The target is a pyridoxamine 5'-phosphate oxidase family protein from Nocardia: MAELVRTSDLVHELTVAQCWERLDETQLGRIVVHISGELDIFPVNYAVDDGKIYFRTAPGSKLLELTINSSVLFEADQVLPEIQLAWSVVARGHAEQLSIARDVHHADTLAIRPWISTPKYEYVRIGVHAITGRQFRLNDEVTH

The starting design is a 93-residue minibinder: RRRYRLLGIRSYPRGNTYRVTVYVLNEEPRELLILPLTIRRREPLSRRLARRLARVAVRALRAAGVPEEVRDEVRRQLARIGELAERRRRARR

Folding the sequences together gives this model.
Amino acid sequence: MAELVRTSDLVHELTVAQCWERLDETQLGRIVVHISGELDIFPVNYAVDDGKIYFRTAPGSKLLELTINSSVLFEADQVLPEIQLAWSVVARGHAEQLSIARDVHHADTLAIRPWISTPKYEYVRIGVHAITGRQFRLNDEVTH
Amino acid sequence: RRRYRLLGIRSYPRGNTYRVTVYVLNEEPRELLILPLTIRRREPLSRRLARRLARVAVRALRAAGVPEEVRDEVRRQLARIGELAERRRRARR
């Protein structure tokens, strides 16, 4: 059911539920991985379901190799000036490649819209253990 | 002097459902009202479903103190969204 949200703050801390709602509102995010003392960042098209984040990538890609069986950060945001709103959500979790047919079929039902169409792809699922986010009220009157 | 105004309505698919969110600004006190509406089941957005969403939205906004002129605008915009969605599906058949 619908639940009306009111906010008067310039910065509003999102609840866990609100964070997942915001992630559902867009399709582009970023994954950060830490491997061998280096940080890498990859943009991904994603979908969310049941506390998990899904994306797909080409077999043998650097993104696939660096994310599987790793602790990752995920970030997504939107700036929506027409409704005077912006938000940012960060999720922390562990990424694993989906190999079981049932899991792959489930991922196929999600509306992931990849940047690049490829003939083959692998799904990665991030099991999220921490999620935080903030919402910002934009002010058209303040420009510098 | 009008305190409330409709900022916009966003609609997007969410798995096997659609989500429609209504954004209303109260100018004084300055606050943003965010009303998410979920369309259950894997039904395409239609005139009938948009009309149902409009009734739900109007009821919630009325309870929140949003005046009739703003609620009427929400109803009109949701009806337009439902009409556009139906036209797009028919054009693809």

The site centres on the target's N-terminal strand, M1 to S8, which pairs with the binder's third strand. Nearby, a target helix presents the charged residues E21, R22, D24 and E25, while L80, I83, Q84 and R137 lie near the binder's sheet. All structures and effects on binding here are computed, not measured. Each mutant is compared with the reference, the best design so far.

The first mutant, T17R, is predicted to leave binding about the same. The threonine, on the binder's second strand, has no steady contact with the target. Arginine reaches a salt bridge with target D24 and a hydrogen bond to the backbone of V48. Binder R14 already pairs with D24, so another partner may add little. The change is not kept.

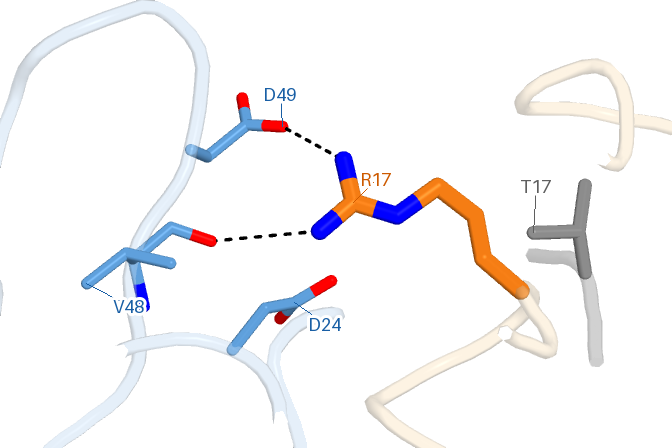
T17R with target D24, V48 and D49, showing the old side chain in gray, the new one in orange and target residues in blue. Each close-up shows one of several predicted models, with close polar atoms joined by dashes; the description keeps to bonds found in a majority of the models.

R5K, on the binder's first strand, also makes no real difference to predicted binding. The arginine only grazes target Q84, and lysine finds no lasting partner. The charge is preserved and there is little contact to lose. R5 stays.

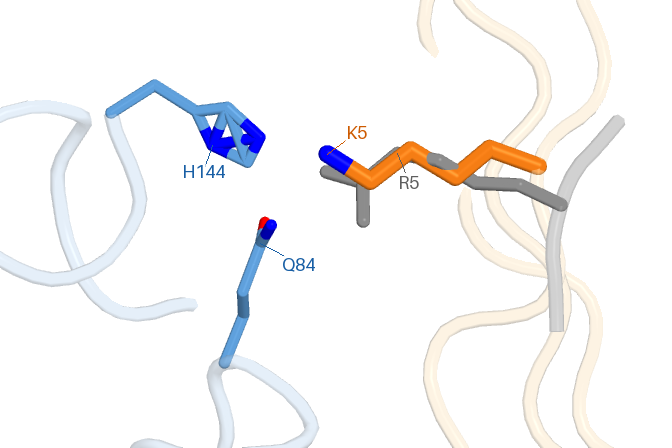
R5K with target Q84 and H144.

With G15R and P36R together, the design is expected to bind much as before. In a binder loop, R15 rests against target T109, where glycine made no steady contact. On the third strand, P36 only brushes target A2 and E3, whereas R36 forms a backbone hydrogen bond with E3 and salt bridges with E21 and E25, though it also comes near the positive R22. The contacts do not explain the lack of a gain, and the pair is set aside.

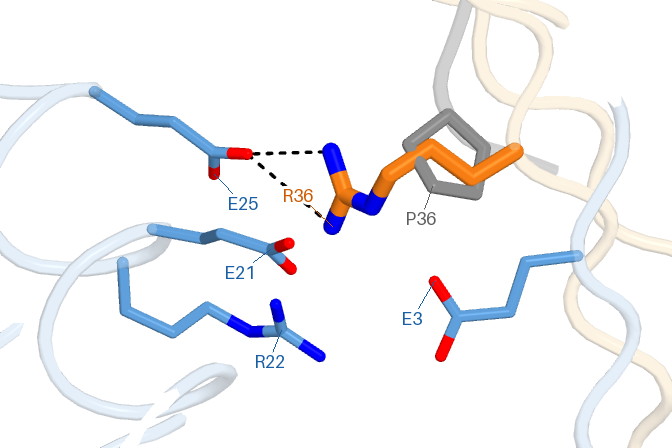
P36R with target E3, E21, R22 and E25.

Combining E31H and I34K is predicted to weaken binding. In the reference, binder E31 forms a salt bridge with target R6 and touches S8, and I34 pairs its backbone with target V5. The mutant has no reliably modelled position on the target. Losing the salt bridge could be responsible, as could putting a lysine near target R22, but the effects cannot be separated. Neither change is kept.

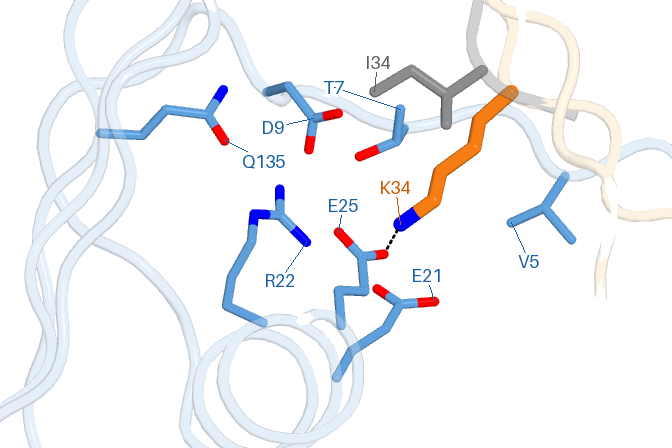
I34K with target V5, T7, D9, E21, R22, E25 and Q135.

I34E is expected to be a stronger binder. Glutamate keeps the backbone hydrogen bond to target V5 and adds a salt bridge with target R22, which isoleucine cannot make. That charge pairing probably outweighs the loss of binder E31's contact with target S8. This mutant becomes the reference.

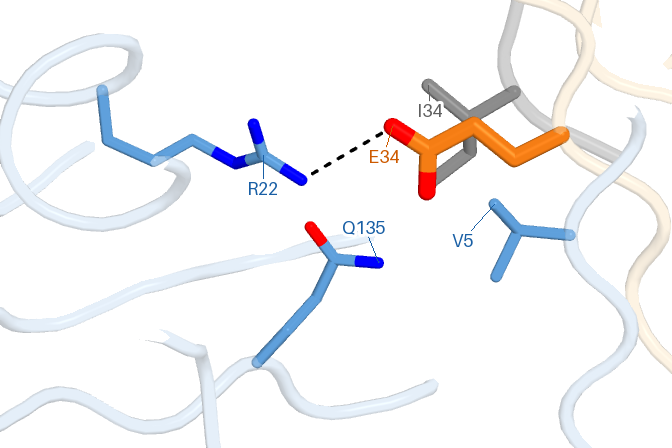
I34E with target V5, R22 and Q135.

R5M with G8W, both on the first strand, is predicted to weaken binding greatly. The original residues barely reach the target, R5 at Q84 and G8 at I83, yet the mutant yields no trustworthy complex. Tryptophan may be too bulky for the space around a glycine, although the methionine could also contribute. Both are discarded.

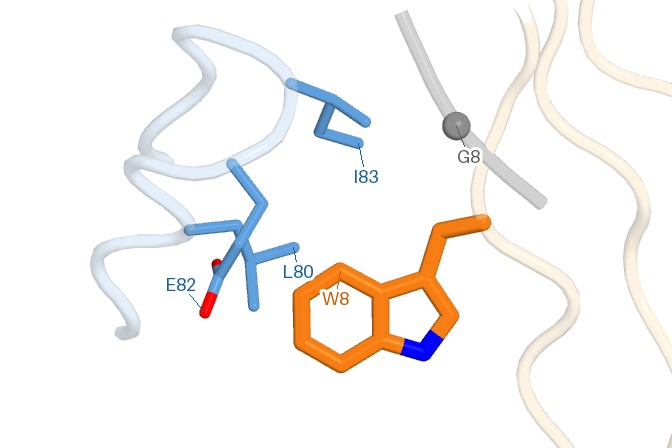
G8W with target L80, E82 and I83.

Next comes R10L, which is expected to be a weaker binder. In the reference, this first-strand arginine lies against target L80 and I83 and forms a salt bridge with E25. With leucine, the binder cannot be placed with confidence. The position seems to use both parts of arginine, the long hydrocarbon stem and the charged tip, and leucine offers only a shorter nonpolar surface. R10 stays.

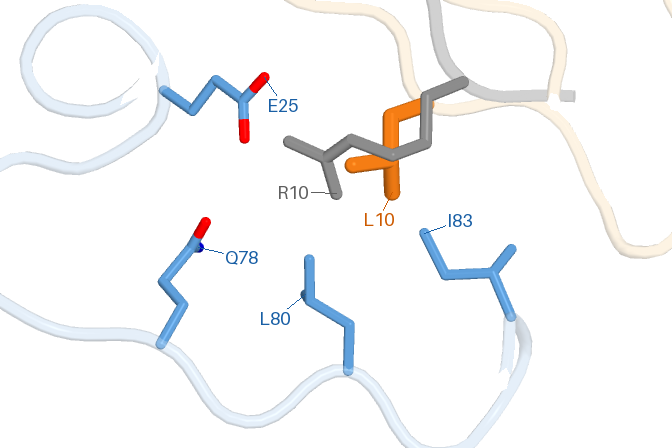
R10L with target E25, Q78, L80 and I83.

L25F leaves predicted binding essentially unchanged. The leucine, on the binder's second strand, makes glancing contact with target Q84 and R137, and the phenylalanine ring settles against R137. Meanwhile, binder R19 and E31 lose their packing against target E21 and R6, respectively, which may cancel any benefit. The change is not carried forward.

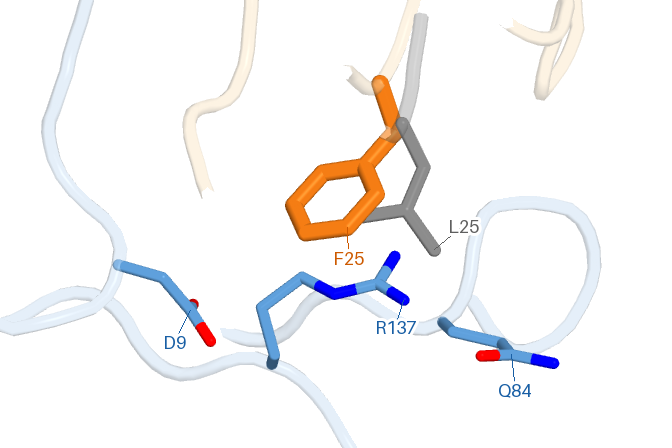
L25F with target D9, Q84 and R137.

Making L33R and L35A together is predicted to weaken binding sharply. These third-strand leucines cover the target's N-terminal strand, L33 lying against L4 and R6, and L35 against A2 and L4. No dependable complex emerges without them. Arginine would bring like charge toward target R6 and alanine would leave L4 less covered, so either could be at fault. Both leucines stay.

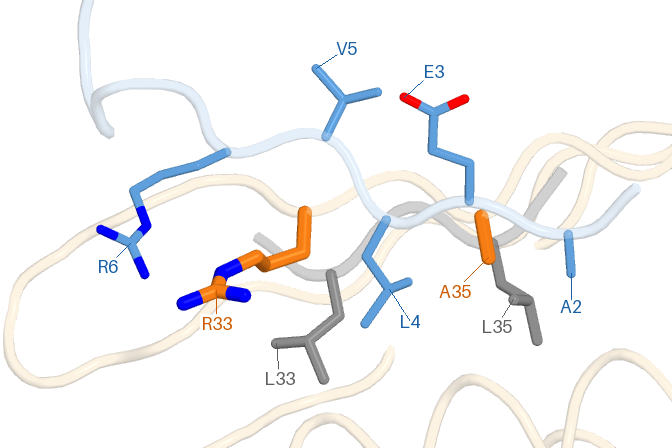
L33R and L35A with target A2, E3, L4, V5 and R6.

P36R, this time alone and on the reference carrying E34, is predicted to strengthen binding. Proline has no backbone NH to donate, which limits pairing along a strand edge. Arginine makes a backbone hydrogen bond with target E3, lies against V5 and forms a salt bridge with E21, despite the nearby R22. Binder L37 now touches target A2, and T38 pairs with the backbone of M1, although some packing is lost at target E21, I83 and L85.

The longer strand pairing is a plausible source of the gain, but it also appeared in the earlier mutant with P36R. The difference could come from having E34 to offset target R22, or from leaving out G15R. This mutant is the new reference.

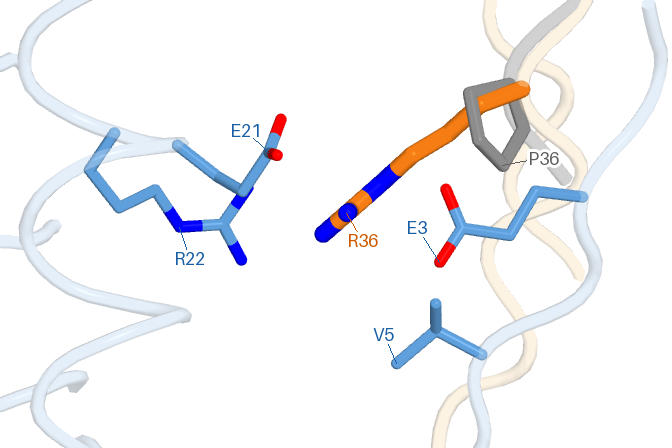
P36R with target E3, V5, E21 and R22, with the old binder laid onto the new pose.

L33E is expected to be a much weaker binder. Glutamate gains a salt bridge with target R6 but gives up the leucine's contact with L4. Binder E31 loses its own bridge to R6, and binder R14 and R19 lose theirs to target E21. The new charge appears merely to take over an existing partner, at the cost of nonpolar packing. L33 is retained.

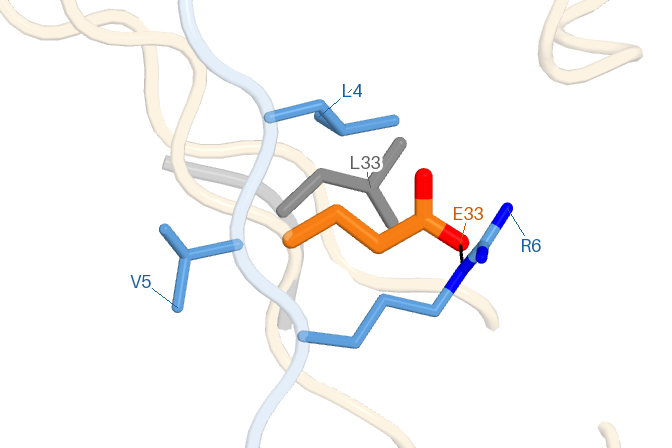
L33E with target L4, V5 and R6.

Together, R30G and A60E are predicted to strengthen binding. In the reference, R30 on the third strand makes a backbone hydrogen bond and a salt bridge with target D9, but sits close to the positive R137. Glycine removes that repulsion and accepts a backbone hydrogen bond from R137 instead. On the binder's first helix, E60 reaches target A2, where alanine had no steady contact. Either change could account for the gain, and both enter the reference.

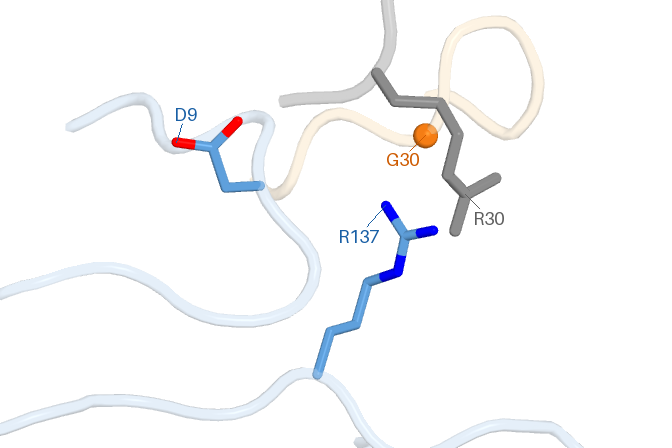
R30G with target D9 and R137.

Predicted binding weakens greatly with E34V. Valine suits a strand and keeps the backbone hydrogen bond to target V5, but the salt bridge with R22 is gone. Regained packing of binder R10 on target I83 and binder Y23 on target L85 does not compensate. As with the earlier isoleucine, a nonpolar side chain falls short of glutamate, which points to the charge as the useful feature. E34 stays.

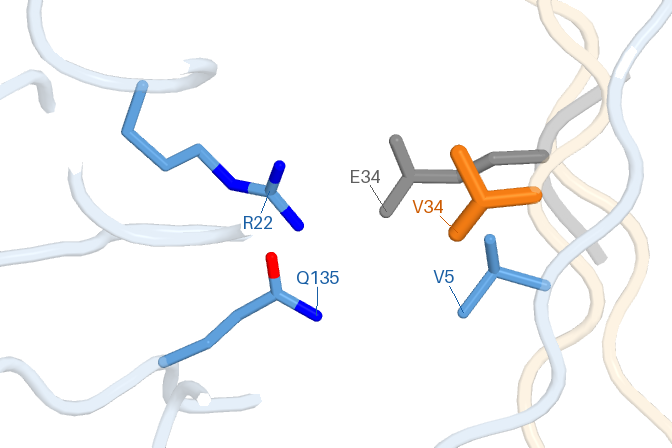
E34V with target V5, R22 and Q135.

The pair Y12F and N16Y is expected to bind about as well as the reference. On the first strand, phenylalanine rests against target E25 just as tyrosine does, suggesting that the hydroxyl is dispensable. Binder position 16, in a loop, has no steady contact with either side chain. New contacts from binder R19 to target E25 and binder L32 to target R137 bring no clear benefit, and neither change is kept.

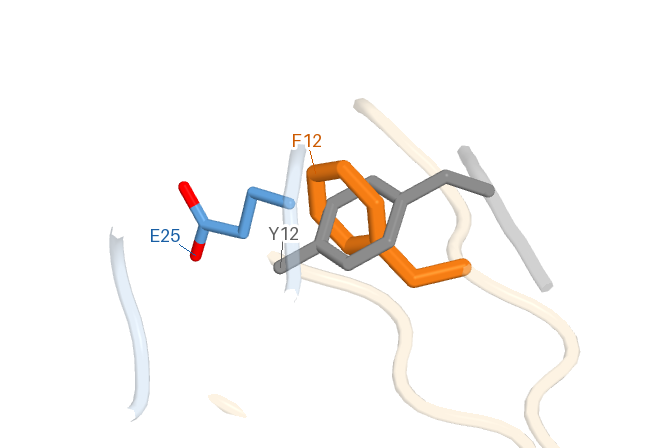
Y12F with target E25.

Y12R is predicted to weaken binding substantially. Arginine might seem a natural partner for target E25, but it only lies against that residue, without a salt bridge. Binder R14 also loses its packing on target D24, and binder R5 its bridge to target D140. These losses do not fully explain so large a drop, though the tolerance of phenylalanine suggests that an aromatic ring matters here. Y12 stays.

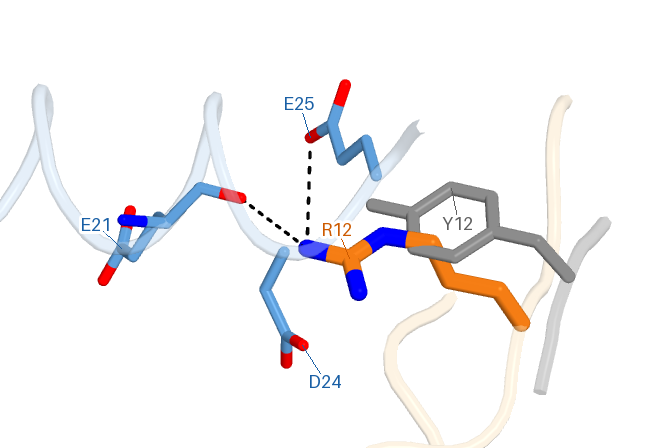
Y12R with target E21, D24 and E25.

L25Y with E60F is expected to give a stronger binder. Tyrosine keeps the leucine's contact with target R137, and also touches and hydrogen bonds to target D9. F60 lies against target A2 as glutamate did, now with a nonpolar ring. Binder R5 loses its bridge to target D140 and comes near the like-charged R137. Since L25F made little difference earlier, the tyrosine hydroxyl may matter, but F60 could equally supply the gain. Both changes are kept.

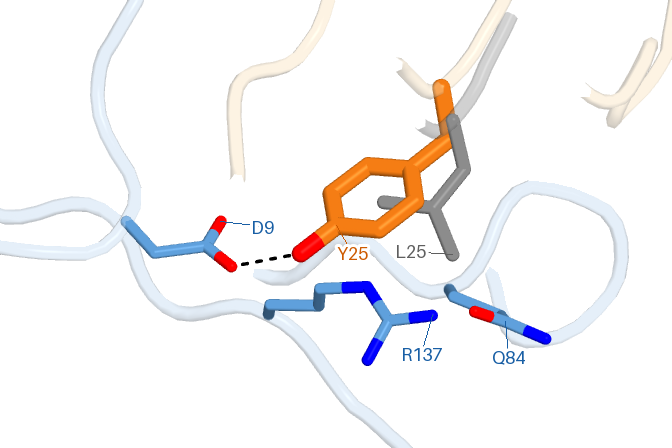
L25Y with target D9, Q84 and R137.

That mutant is the best design overall. It carries L25Y, R30G, I34E, P36R and A60F, has a confidently modelled interface, and is predicted to bind far more strongly than the start.

Its sequence is: RRRYRLLGIRSYPRGNTYRVTVYVYNEEPGELLELRLTIRRREPLSRRLARRLARVAVRFLRAAGVPEEVRDEVRRQLARIGELAERRRRARR

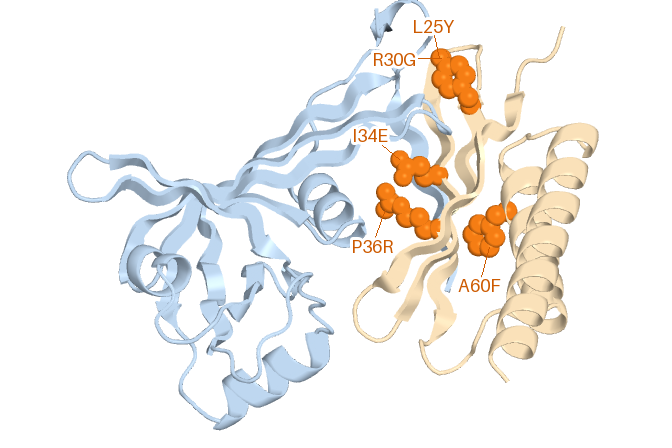
The final complex, with the target in pale blue, the binder in pale orange and the side chains that differ from the start as orange spheres.

For this target, the predictions favor a binder strand that pairs with the N-terminal backbone from M1 to D9, using binder positions 30, 32, 34, 36 and 38. Along it, they favor leucines at 33 and 35 to cover target L4, glutamate at 34 to meet target R22, and arginine in place of proline at 36 alongside that glutamate. Binder E31 supplies a partner for target R6.

Around this strand, the predictions favor a long, positive side chain at binder position 10 beside target L80, and an aromatic ring at 12 against target E25. Glycine at 30 and tyrosine at 25, near target D9 and R137, and phenylalanine at 60, over target A2, belong to the best design, though each arrived in a paired change.

They argue against a charge at binder position 33, a nonpolar residue at 34, leucine at 10 and arginine at 12, and suggest caution with bulk at 8. An added salt bridge is not enough in itself: at positions 17 and 33, where the target partner is already paired, it brings no predicted gain.